# Mutating a minibinder against an Immunity protein 45 domain-containing protein

The target is a bacterial Immunity protein 45 domain-containing protein.

Target sequence: MTWVKIKDYRRATLNAGTVFRFPAQVPFESIVDWMLMEDSISDSGFSLFCVSGYHSGQVELRLPAEAKTETNRSIMTRWVCENWQQWIYTHAKVSDVWIREGYSAPEVLPDKNALEN

Starting binder: MTLEQRVQRARDLGESSADRVTDEQIAYAIDLYVRALDGDEAAAREVIFYVDSKDPDDRQAMWHLVILGSAD

The predicted pose of the binder on its target:
Amino acid sequence: MTWVKIKDYRRATLNAGTVFRFPAQVPFESIVDWMLMEDSISDSGFSLFCVSGYHSGQVELRLPAEAKTETNRSIMTRWVCENWQQWIYTHAKVSDVWIREGYSAPEVLPDKNALEN
Amino acid sequence: MTLEQRVQRARDLGESSADRVTDEQIAYAIDLYVRALDGDEAAAREVIFYVDSKDPDDRQAMWHLVILGSAD
């Protein structure tokens, strides 16, 4: 699982579960993670919700119809890149936005008897 | 940029978010947030309390509008 700058992302579309990591301003933590989520209320069918810090579990914004791809249930990567600062989060440069295609759980449950000191 | 201009920008850019809130609410929250960005800790605490106390749909709409209106 690899973080990549959104400007270097090779796919034209972003699917539900994509995580955006970016620097944030007060009152938020210095780094926040927002996940792309299916949301039938949104005009695009998608929202961004926070998966980090004190807003964890909260919807942060609903993406507009213009962000949606024409034929698939997905969001256009180009729209996000072109509208990040103007519409999504003005206090982070798009060049500082990293993405990954999802969250991966580890292969094992936490082990409180682990021997790593 | 004046507070009135910031409210108008938030209205112009906010799409459906703008439908959930009044101009008075937006102006209050933007004014506090701009002060918070400038280092005013009391303004930061107040805007957090004001916006985060709202029902979820209003809360997310207000944060979106506040962020849009705070841009220069």

All structures and outcomes here are computed predictions, with nothing measured experimentally.

## Trial 1: E15K/L68K

In the starting binder, loop residue Glu15 lies near the target's like-charged Glu66, and Leu68, in helix 5, rests against target Trp87. With E15K/L68K, modelled binding moves downward, so the start remains the working design. Lys15 finds no lasting partner, while Lys68 hydrogen-bonds to the target backbone at Gln86 and Trp87. Binder Leu13 and His64 lose their bonds to that backbone, possibly displaced by Lys68.

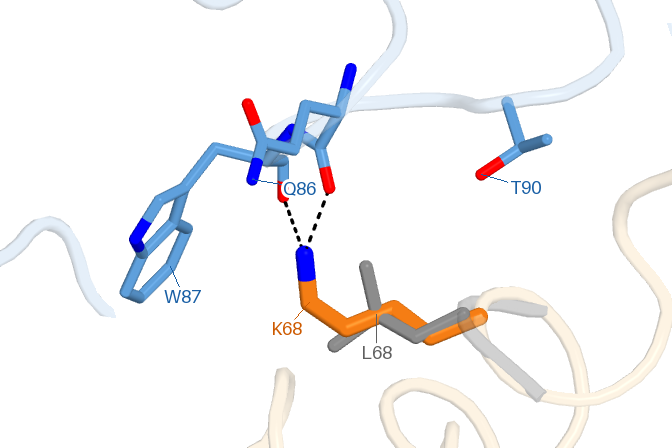
L68K beside target Gln86, Trp87 and Thr90, with the old side chain gray, the new one orange and target residues blue. Throughout, dashed lines are the polar contacts of just the one model drawn; only those that persist from model to model count as bonds in the text.

## Trial 2: Y33F/D57G

Binder Tyr33, in helix 3, hydrogen-bonds to the backbone of target Val26, and Asp57, in helix 5, forms a salt bridge with target Arg62. The Y33F/D57G change is predicted to hurt binding badly. The binder can no longer be placed reliably, perhaps because both polar anchors are gone.

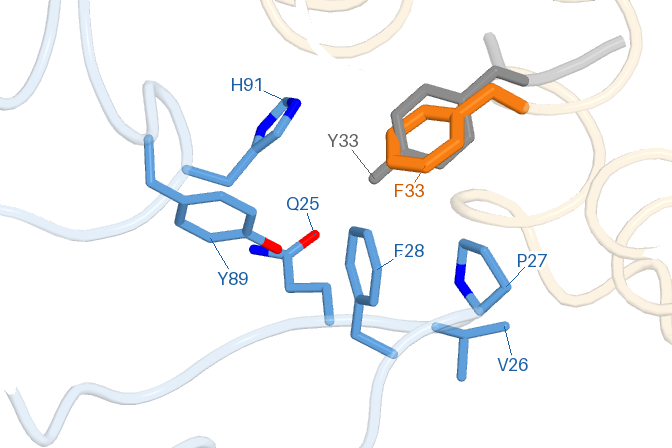
Y33F near target Val26, Pro27 and Phe28.

## Trial 3: R59Y

Binder Arg59, in helix 5, lies against target Gln58 and hydrogen-bonds to it. The R59Y variant shows much poorer predicted binding. No dependable bound arrangement emerges, suggesting that a neutral ring cannot stand in for the long, charged arginine.

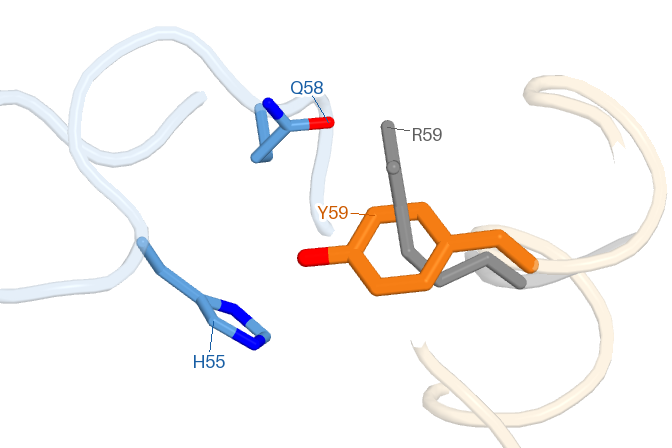
R59Y with target His55 and Gln58.

## Trial 4: A36R/R59Y

This trial again replaces the partner of target Gln58, along with binder Ala36, which grazes target Val26 from helix 3. Once A36R/R59Y is in the sequence, expected affinity is far lower. The binder's placement is again uncertain, and Arg36 offers no apparent rescue.

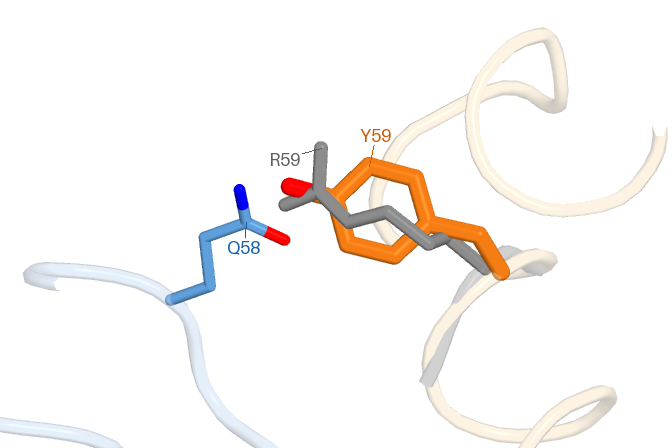
R59Y near target Gln58, with the variant overlaid on the earlier design's pose.

## Trial 5: Q60M

Binder Gln60, in helix 5, touches Glu60 and Arg62 on a target strand. The prediction places Q60M above the working design, and it is carried forward. Met60 keeps both contacts and adds target Val59 and Leu61, so a flexible, nonpolar chain probably suits this stretch better than an amide. Binder Glu15 also settles against target Trp87.

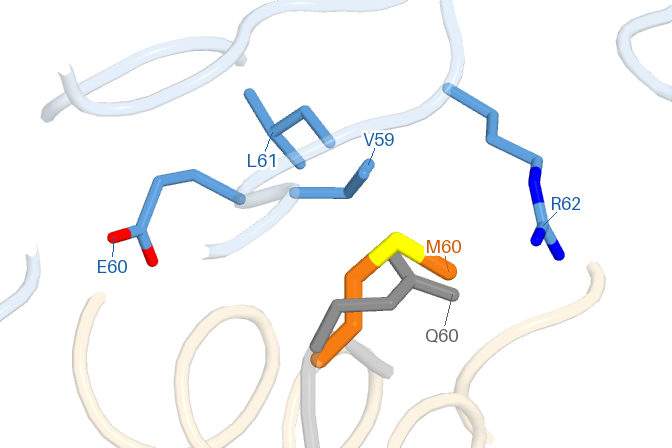
Q60M along target Val59, Glu60, Leu61 and Arg62.

## Trial 6: Y33H/L68A

Binder Tyr33 bonds to the target's Val26 backbone and touches its His91, while binder Leu68 leans on target Trp87. Per the model, binding drops sharply after Y33H/L68A. His33 preserves the hydrogen bond, but Ala68 falls short of Trp87, and binder Leu13 loses its bond to that residue. Uncovering the tryptophan may be costly, though the two mutations are not separated.

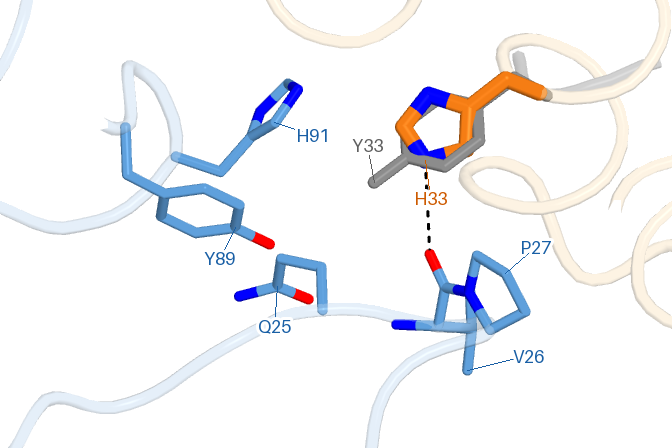
Y33H near target Val26, Pro27 and His91.

## Trial 7: E15K/I48V

Binder Glu15 touches target Trp87, and Ile48, in helix 4, meets target Val26, Pro27 and Tyr54. The E15K/I48V change helps predicted binding, and both mutations join the working design. Lys15 stays against Trp87 and gains a salt bridge to target Glu66, while the smaller Val48 retains only Pro27. The charge pair is a plausible contributor, but neither mutation is tested alone.

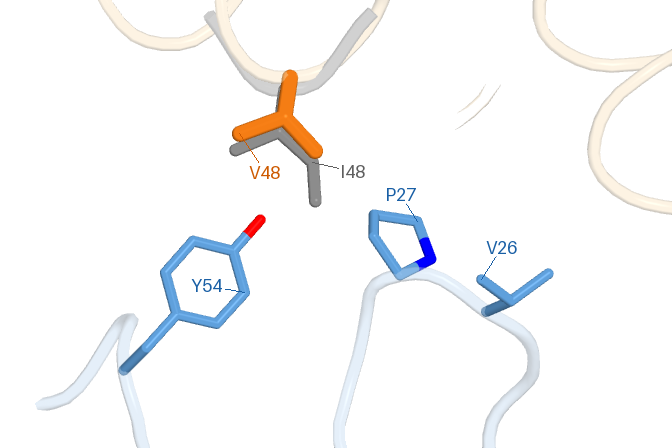
I48V facing target Val26, Pro27 and Tyr54.

## Trial 8: Y33F/M60I

Binder Tyr33 bonds to the target's Val26 backbone, and Met60 spans target Val59 through Arg62. The Y33F/M60I variant shows poorer binding in the model. Phe33 touches target Pro27 and Phe28 but has no hydroxyl for the bond, and the branched Ile60 reaches only target Val59 and Leu61. Either loss could explain the decline.

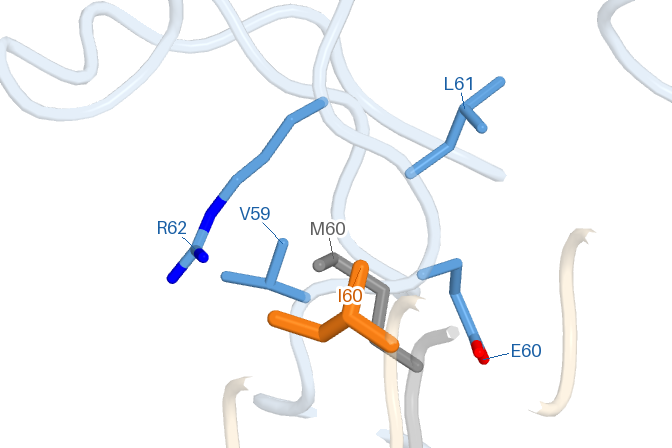
M60I beside target Val59, Glu60, Leu61 and Arg62.

## Trial 9: K15G

Binder Lys15 pairs with target Glu66 and lies against target Trp87. With K15G in place, affinity is expected to be lower. Glycine makes neither contact, which supports a useful role for the lysine side chain. It may also loosen the loop.

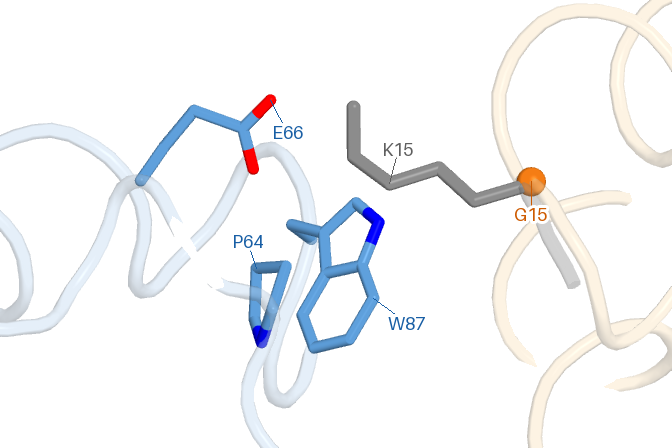
K15G with target Pro64, Glu66 and Trp87.

## Trial 10: R59Y

Binder Arg59 still bonds to target Gln58 in the working design, which now carries E15K/I48V/Q60M. The computation puts R59Y far below that design. This time Tyr59 both touches Gln58 and hydrogen-bonds to it, so the contacts do not explain the drop.

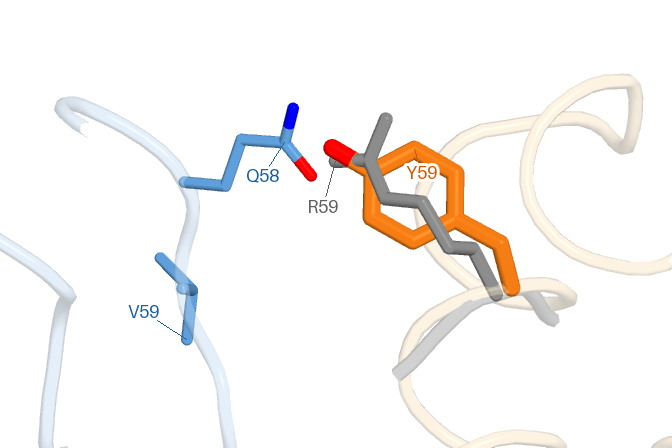
R59Y beside target Gln58 and Val59.

## Trial 11: K15Y

K15Y replaces the binder lysine that engages target Glu66 and Trp87. Modelled binding moves downward. Tyr15 keeps the Trp87 contact and bonds to the backbone of target Arg62, but the salt bridge disappears, as does a bond from binder Ile67 to target Thr90. Together with K15G, this suggests that charge matters more here than bulk.

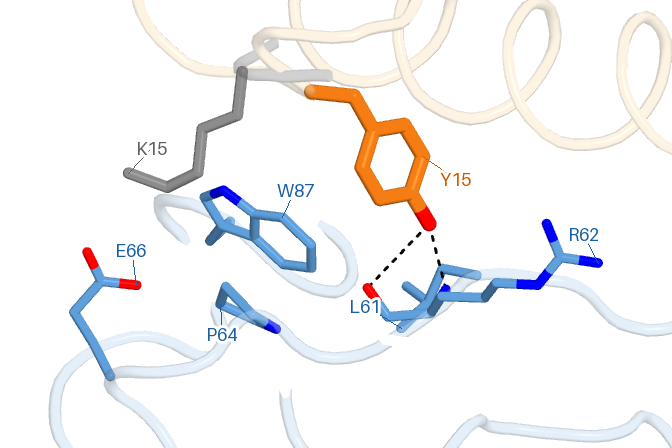
K15Y among target Arg62, Glu66 and Trp87.

## Trial 12: Y33K/R59K

Binder Tyr33 and Arg59 hydrogen-bond to target Val26 and Gln58, respectively. The Y33K/R59K change severely hurts predicted binding. The model settles on no trustworthy complex. Keeping a positive charge at binder position 59 is not enough in this pairing, although losing the ring at 33 could also be responsible.

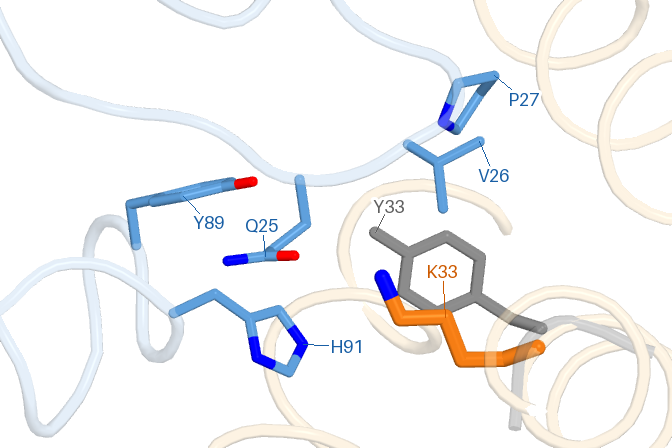
Y33K near target Val26, Pro27 and His91, with the variant superimposed on the earlier design's pose.

## Trial 13: R59Q

R59Q shortens and neutralizes the binder side chain that bonds to target Gln58. The variant shows far weaker computed binding. Gln59 only brushes target His55 and Gln58. Since tyrosine also fares poorly despite reaching Gln58, arginine's particular combination of shape and charge may be what counts.

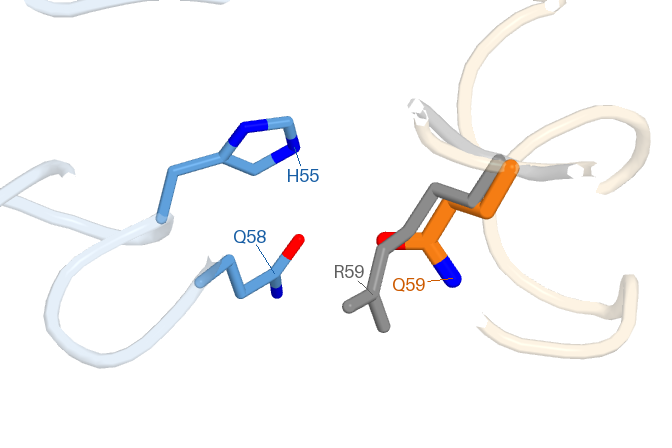
R59Q with target His55 and Gln58.

## Trial 14: D57Y

Binder Asp57 pairs with the positive charge of target Arg62. Once D57Y is introduced, predicted affinity is lower. Tyr57 lies against the arginine, but that contact seems a poor exchange for a salt bridge.

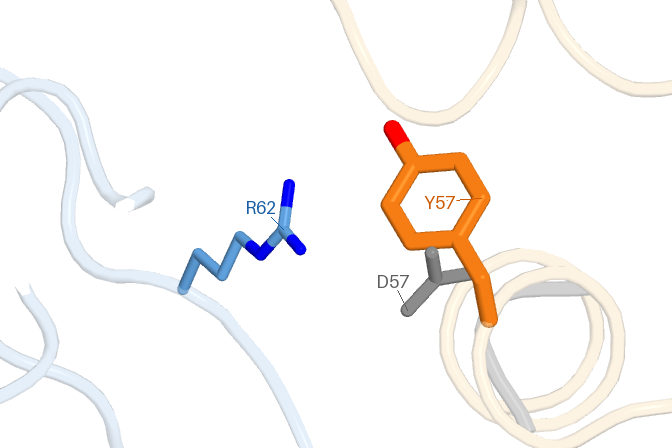
D57Y next to target Arg62.

## Trial 15: D57E/L68W

Binder Asp57 and Leu68 contact target Arg62 and Trp87, respectively. The model places D57E/L68W well below the working design. Glu57 preserves the salt bridge, and Trp68 spreads over target Gln86, Trp87 and Ile88. However, binder Leu13 and His64 lose their hydrogen bonds to Trp87, as they do with E15K/L68K. The large ring may crowd them out, though Glu57 could share the blame.

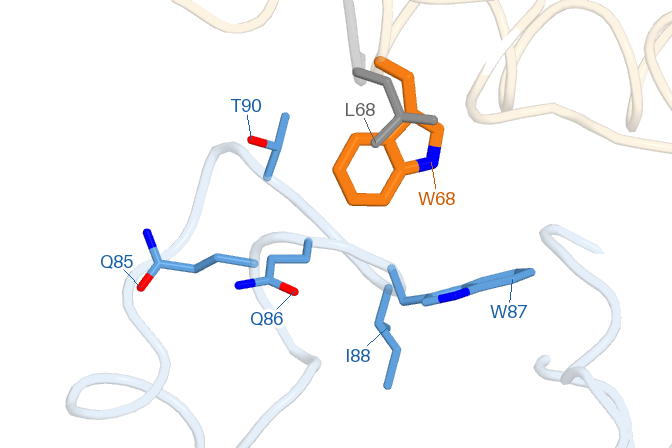
L68W against target Gln86, Trp87 and Ile88.

## Trial 16: S17N/R45A

Neither binder Ser17, in helix 2, nor Arg45, in helix 4, has a persistent target contact. Per the model, binding moves upward after S17N/R45A, and both mutations are kept. Asn17 just skims target Leu61 and Ala45 has no partner, so the contacts leave the gain unexplained.

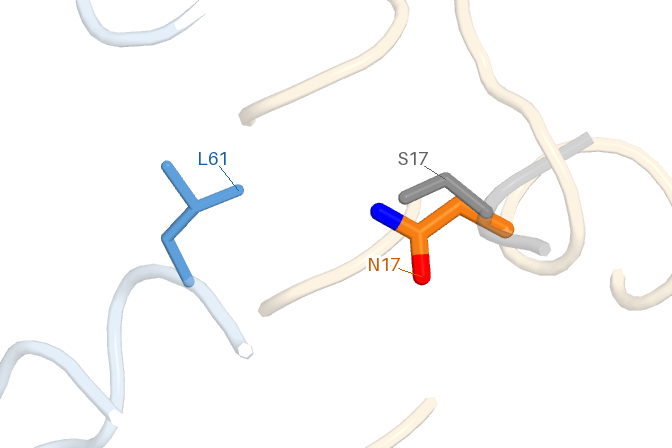
S17N near target Leu61.

## Trial 17: D52F

Binder Asp52, in helix 4, hydrogen-bonds to target Tyr54 and His55. The D52F change is predicted to hurt binding greatly. Phe52 rests against His55 but makes neither bond, suggesting that this site needs a polar acceptor more than added hydrophobic surface.

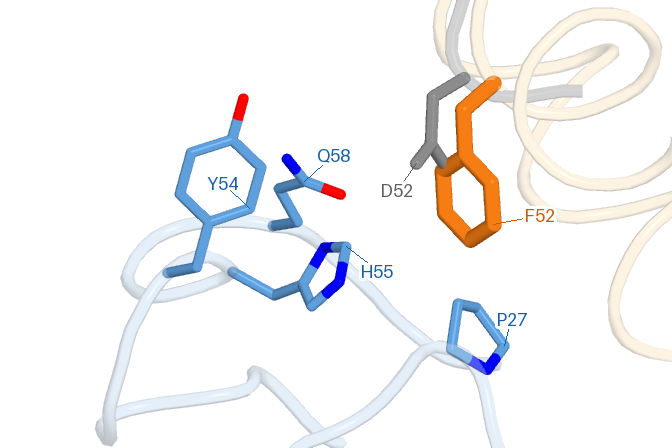
D52F with target Pro27, Tyr54, His55 and Gln58.

## The resulting design: E15K/S17N/R45A/I48V/Q60M

The best design comes from trial 16. Its predicted binding is far better than the start's, and its interface is modelled with confidence.

Final binder: MTLEQRVQRARDLGKSNADRVTDEQIAYAIDLYVRALDGDEAAAAEVVFYVDSKDPDDRMAMWHLVILGSAD

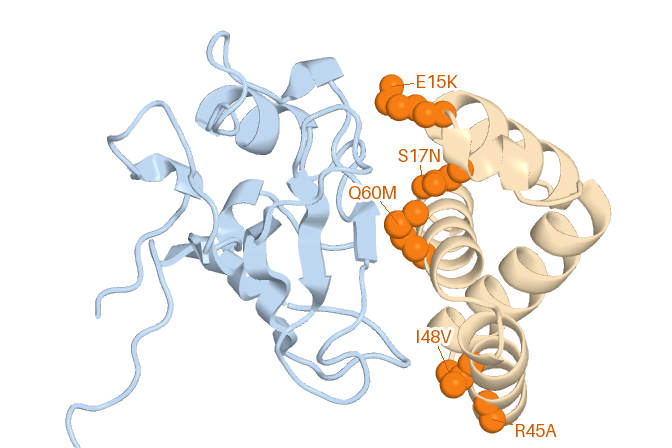
The whole final complex, with the target pale blue, the binder pale orange and side chains that differ from the start as orange spheres.

## What this target wants from a binder

The binder's helix 5 carries much of the interface. There the predictions favor aspartate at 57 opposite target Arg62, arginine at 59 against target Gln58, and methionine at 60 along target Val59 to Arg62. Binder Trp63, His64, Ile67 and Ser70 also make contacts, but alternatives are untested.

Elsewhere on the binder, they favor lysine at 15 for target Glu66 and a hydrogen-bond acceptor such as aspartate at 52 for target Tyr54 and His55. Paired mutations point, less firmly, to tyrosine at 33 for the target's Val26 backbone and a medium-sized nonpolar residue at 68 beside target Trp87. Binder Asn17, Ala45 and Val48 belong to favored pairs, with their individual effects unknown.

The predictions argue against replacing binder Arg59, trading charged partners for aromatic rings, and disturbing the hydrogen bonds to target Trp87, even for a side chain that touches more of the target.